The target was an alpha/beta hydrolase fold-3 domain-containing protein from commelinids: MAASGASDDEVVFEVAHRIRIFRSGRVERYCGSDPFPASTDASTSIASKDHAISPDVAVRLYLPPAARDGGSRLPVLVYFHGGGFCLLSAFNAIIHGYLNSLAARARAVVVSVEYRLAPEHPLPAAYEDSWRALGWVASHGSGAGEEAWLADHADFSRLSLAGESAGANIAHHMAMRAGAEGLPGGTRISGVVLVHPYFLSDAKVPSEKSNPAMADNLVRMWRVVSPGTSGLDDPWINPLVGGAPALGALACGRVLVCLAEEDVLRDRGSAYCEGLRASGWAGELEVVEAAGQGHCFHLSDFTSGDAVRQDEAIAMFLNL

The starting design was a 63-residue minibinder: MDSSYYLKFEKDGDRLRVFIYRRSGGNEFPFDVFSLDPDDDERVESVIEYLEFLLDNPRFREV

The site consisted mostly of target loops around His17, Phe36 and Asp301, with helical residues including Ala93, Gly97 and Ser300. The binder met it with two strands, a helix and its C-terminal loop. All structures and binding effects here came from computation rather than measurement. Each step edited the parent sequence, the best design so far.

Glutamine in place of Phe19, on the binder's second strand, lowered predicted affinity. The ring had rested against the target's Phe36 and Pro37, whereas glutamine reached only Phe36. A polar amide probably covered this nonpolar patch less well.

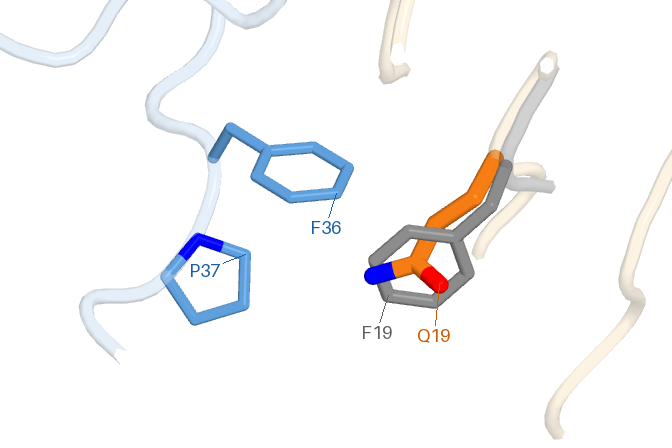
Glutamine in place of Phe19 near Phe36 and Pro37, with the old side chain gray, the new one orange and target residues blue. Only one of the repeated predictions is pictured each time, with dashes for its possible hydrogen bonds; the discussion ignores those that don't recur across predictions.

Leucine in place of Arg17, aspartate in place of Pro30 and tryptophan in place of Arg59 together ranked far worse, with no reliable placement of the binder. Pro30, on the third strand, had nestled against the target's Phe36, Ala93 and Gly97. A charge there was a plausible cause, though not an isolated one.

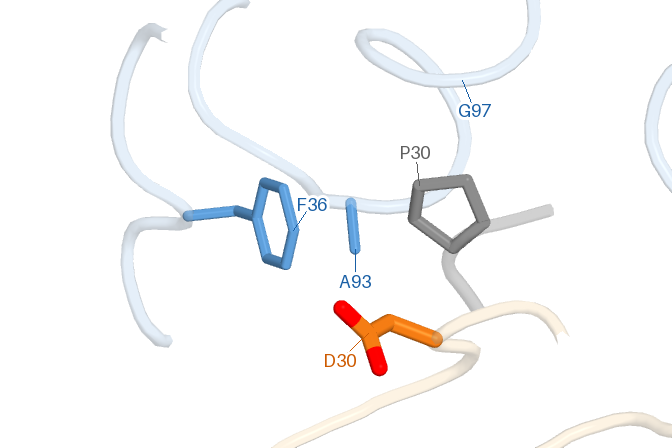
Aspartate in place of Pro30, with target Phe36, Ala93 and Gly97.

In the binder's terminal loop, tyrosine in place of Arg59, tryptophan in place of Phe60 and phenylalanine in place of Arg61 left the ranking about level. The first two stayed against the target's Ser300 and Arg18, respectively. Phe61 gave up arginine's hydrogen bonds to the backbone of the target's His295 and Cys296, suggesting these were dispensable here.

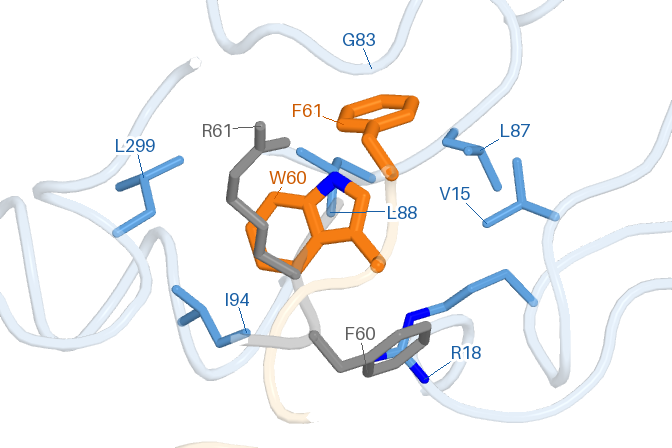
Phenylalanine in place of Arg61 and tryptophan in place of Phe60 near target Arg18, Ile94 and Leu299, with the old binder overlaid on the new pose.

With methionine in place of Phe29, glutamine in place of Phe60 and phenylalanine in place of Val63, predicted affinity was essentially unchanged. Flexible, nonpolar methionine preserved the packing on the target's Asp301, Phe302 and Thr303. Gln60 left the target's Arg18, while Phe63 traded Met221 for Gly83 and a backbone hydrogen bond to His295.

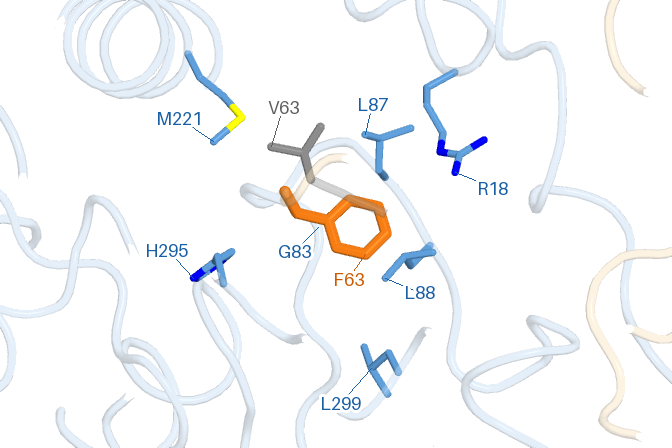
Phenylalanine in place of Val63, with target Gly83, Leu87, Met221 and His295.

The next step put leucine in place of Phe29, threonine in place of Val33 and lysine in place of Phe53, and ranked worse. On the target, Leu29 retained only Phe302, Thr33 lost Phe36, and Lys53 merely grazed His17. New backbone hydrogen bonds from Thr33 to the target's Gly32–Asp34 stretch apparently could not offset the thinner packing.

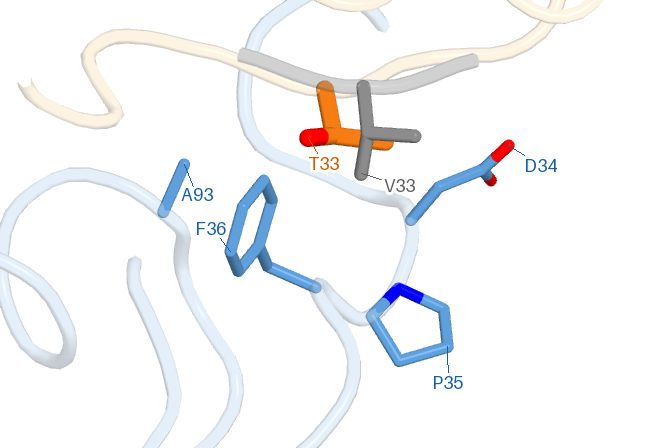
Threonine in place of Val33, with target Asp34 and Phe36.

Glutamine in place of Arg22, lysine in place of Ser24 and glutamate in place of Phe60 made little difference to the ranking. Lys24 formed a salt bridge with the target's Asp301, replacing serine's hydrogen bond. Meanwhile, Gln22 lost arginine's bond to the target's Ser300 backbone and Glu60 found no lasting partner, so gains and losses may have cancelled.

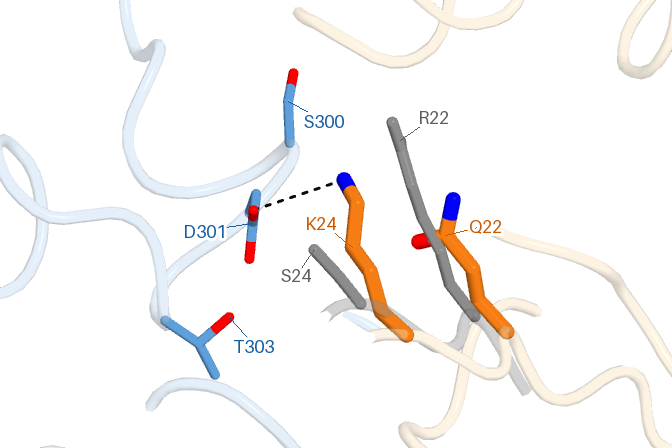
Lysine in place of Ser24 and glutamine in place of Arg22, with target Ser300 and Asp301.

Predicted affinity also held steady with aspartate in place of Phe31. The ring had leaned on the target's Ile94, which aspartate only brushed, so that packing seemed to contribute little.

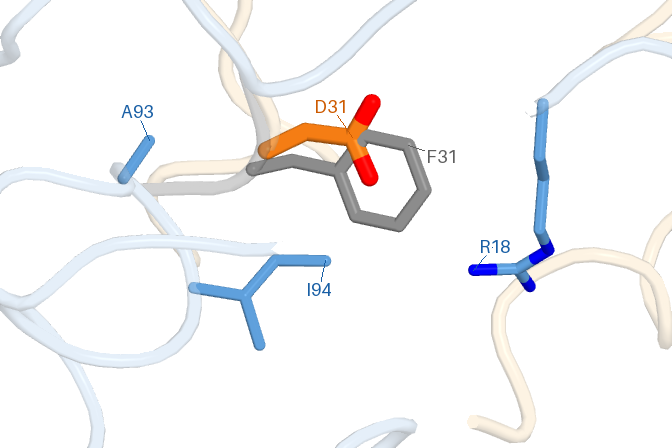
Aspartate in place of Phe31, with target Ala93 and Ile94.

Lysine in place of Phe19 ranked worse. It held neither of the ring's target partners, Phe36 and Pro37. As with glutamine, the binder's Asp32 gained a salt bridge to the target's Arg18, evidently too little to repay the uncovered patch.

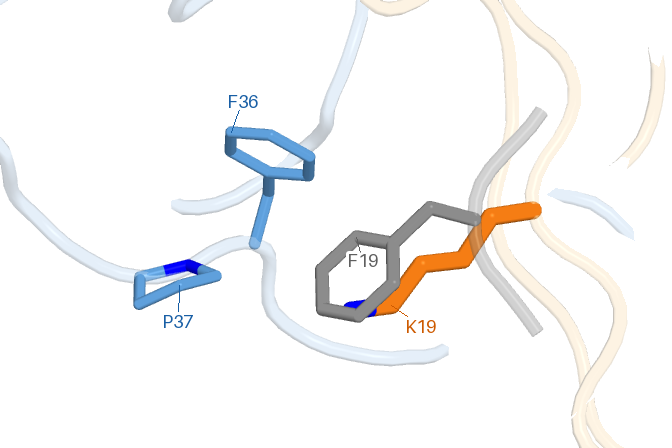
Lysine in place of Phe19, with target Phe36 and Pro37.

For tryptophan in place of Pro30, predicted affinity was far lower. The large ring touched the target's Phe36 but not Ala93 or Gly97, and the binder's Phe19 and Tyr21 both came away from Phe36. Tryptophan was probably too bulky, prising the neighboring strand off the target.

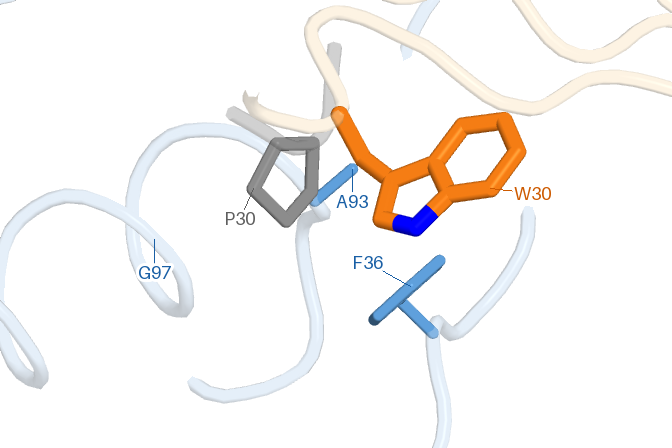
Tryptophan in place of Pro30, with target Phe36, Ala93 and Gly97.

Combining isoleucine in place of Arg17, phenylalanine in place of Pro30 and phenylalanine in place of Arg61 ranked far worse. The binder shifted, and although Phe61 lay against the target's Ile94, Cys296, Leu299 and Ser300, the binder's Phe19 and Tyr21 again lost Phe36. Position 17 remained out of contact. The resemblance to the previous step pointed toward bulk at position 30.

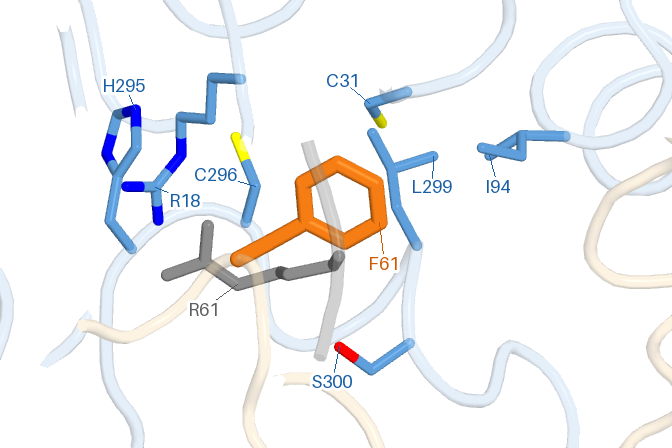
Phenylalanine in place of Arg61, with target Ile94, Cys296, Leu299 and Ser300.

Serine in place of Arg22, tyrosine in place of Phe60 and aspartate in place of Arg61 gave much lower predicted affinity and no dependable pose. Both arginines had donated hydrogen bonds to the target's backbone. Each had been replaced before without a net penalty, so losing both, or adding a negative charge at 61, may have mattered.

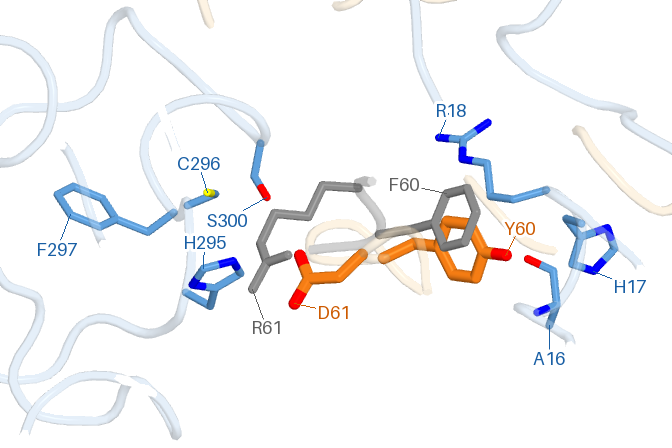
Aspartate in place of Arg61 and tyrosine in place of Phe60, overlaid on the parent's pose near target Arg18, His295 and Cys296.

A variant with isoleucine in place of Phe19, arginine in place of Phe29 and tryptophan in place of Phe53 ranked worse. Arg29 made a salt bridge with the target's Asp301, and Trp53 stayed on His17. However, the binder lost packing on the target's Pro37, Thr303 and Gly97, which perhaps outweighed the charge pair.

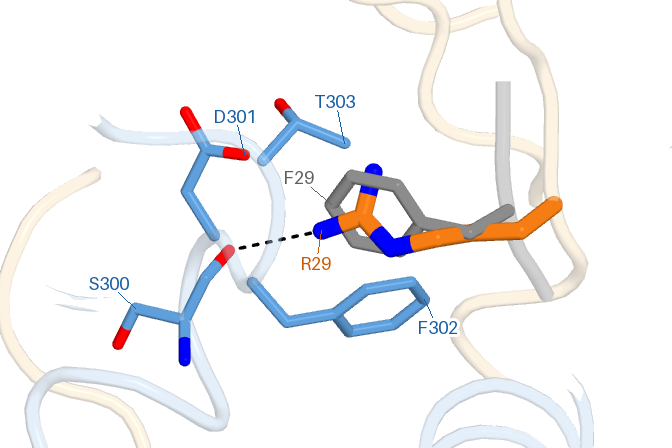
Arginine in place of Phe29, with target Asp301, Phe302 and Thr303.

Predicted affinity was lower with leucine in place of Phe19, tyrosine in place of Phe29 and serine in place of Pro30. Leu19 kept the ring's partners, Tyr29 hydrogen-bonded to the target's Asp301, and Ser30 bonded to the backbone of the target's Ala93 and Gly97. These contacts did not clearly explain the drop, though proline's rigidity may have been missed.

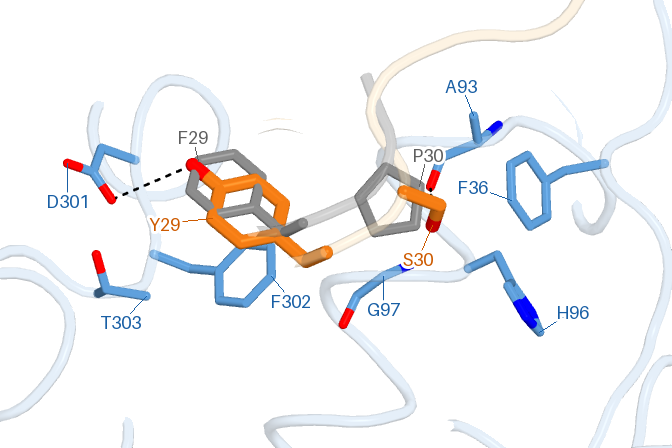
Serine in place of Pro30 and tyrosine in place of Phe29, with target Ala93, Gly97 and Asp301.

Phenylalanine in place of Tyr50, on the binder's helix, ranked better and became the parent sequence. Tyrosine had touched the target's His17 and Cys31, and phenylalanine retained Cys31. The contacts offered no clear reason for the gain, but the hydroxyl had made no hydrogen bond to the target and may have been costly to bury.

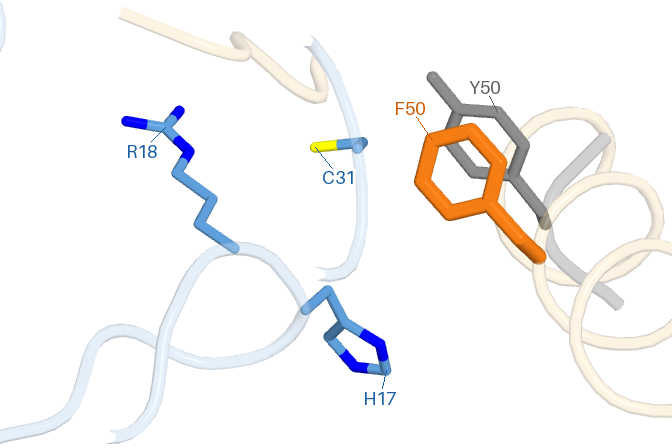
Phenylalanine in place of Tyr50, with target His17 and Cys31.

Asparagine in place of Pro30 sent predicted affinity far lower, and the binder could not be placed with confidence. A polar, more flexible residue seemed a poor substitute for proline's compact ring against the target's Phe36, Ala93 and Gly97.

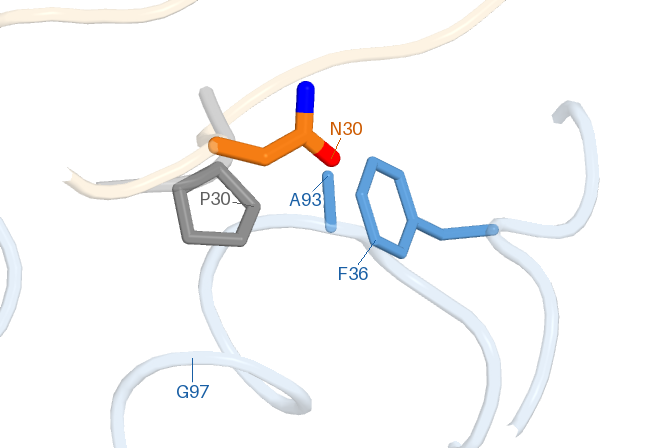
Asparagine in place of Pro30, overlaid on the parent's pose with target Phe36, Ala93 and Gly97.

Leucine in place of Arg22, tyrosine in place of Phe29 and lysine in place of Phe50 ranked far worse, again without a trustworthy pose. Leucine could not supply arginine's hydrogen bond to the target's Ser300, and lysine brought charge to where a ring had covered the target's Cys31. The edits' separate effects remained unknown.

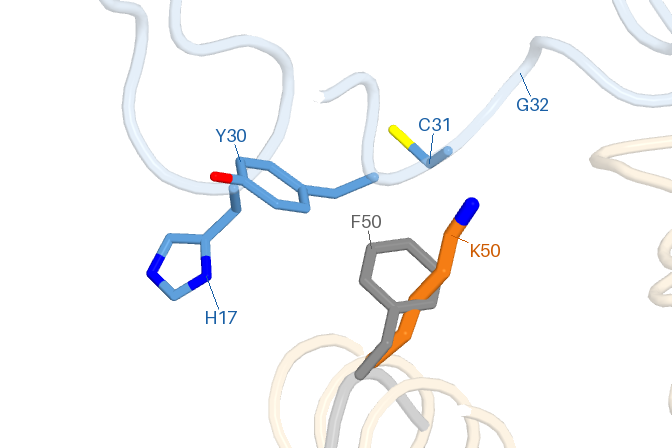
Lysine in place of Phe50, overlaid on the parent's pose near target His17 and Cys31.

With leucine in place of Phe34, aspartate in place of Glu49 and tyrosine in place of Phe60, predicted affinity was higher, and all three were carried forward. Leu34 stayed on the target's Cys31, and Asp49 skimmed His17. Tyr60 kept against the target's Arg18, adding a hydrogen bond to it and a backbone bond to Ser300. The binder's Phe29 and Phe31 also made new contacts with the target's Ile94, while Phe19 lost Pro37. Tyr60 may have helped, but it was never tried alone and had appeared in a far worse variant.

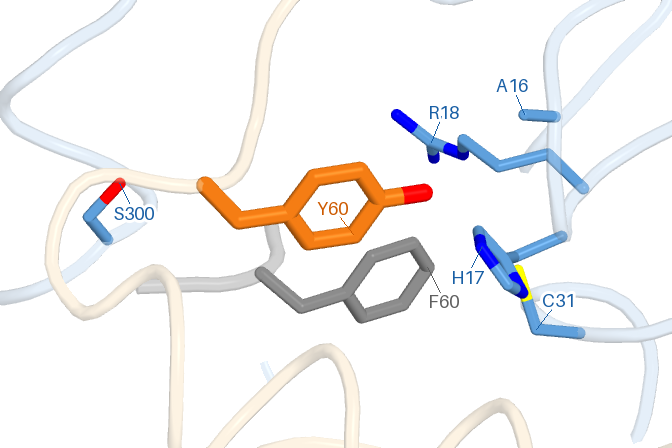
Tyrosine in place of Phe60, with target Arg18 and Ser300.

The best design overall carried Leu34, Asp49, Phe50 and Tyr60, and ranked far better than the start, with a confidently predicted interface: MDSSYYLKFEKDGDRLRVFIYRRSGGNEFPFDVLSLDPDDDERVESVIDFLEFLLDNPRYREV

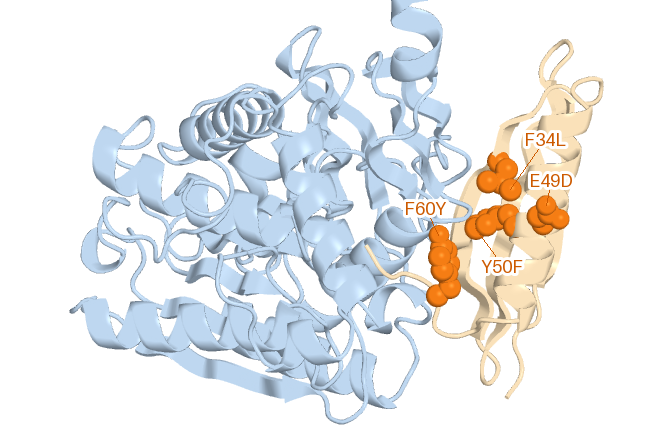
The final complex, with the target pale blue, the binder pale orange and side chains that differ from the start as orange spheres.

For this target, the predictions favored nonpolar cover for its Phe36, supplied by the binder's Phe19, Tyr21, Pro30 and Val33. Every variant that replaced Phe19 or Pro30 ranked lower. They also favored phenylalanine over tyrosine at binder position 50, beside the target's Cys31, and phenylalanine or perhaps methionine at 29, along the target's Asp301–Thr303. The binder's terminal loop was more permissive, and tyrosine at 60, facing the target's Arg18, suited the best combination. The choices to avoid were polar side chains at 19, bulky or polar ones at 30, and giving up packing for an extra salt bridge.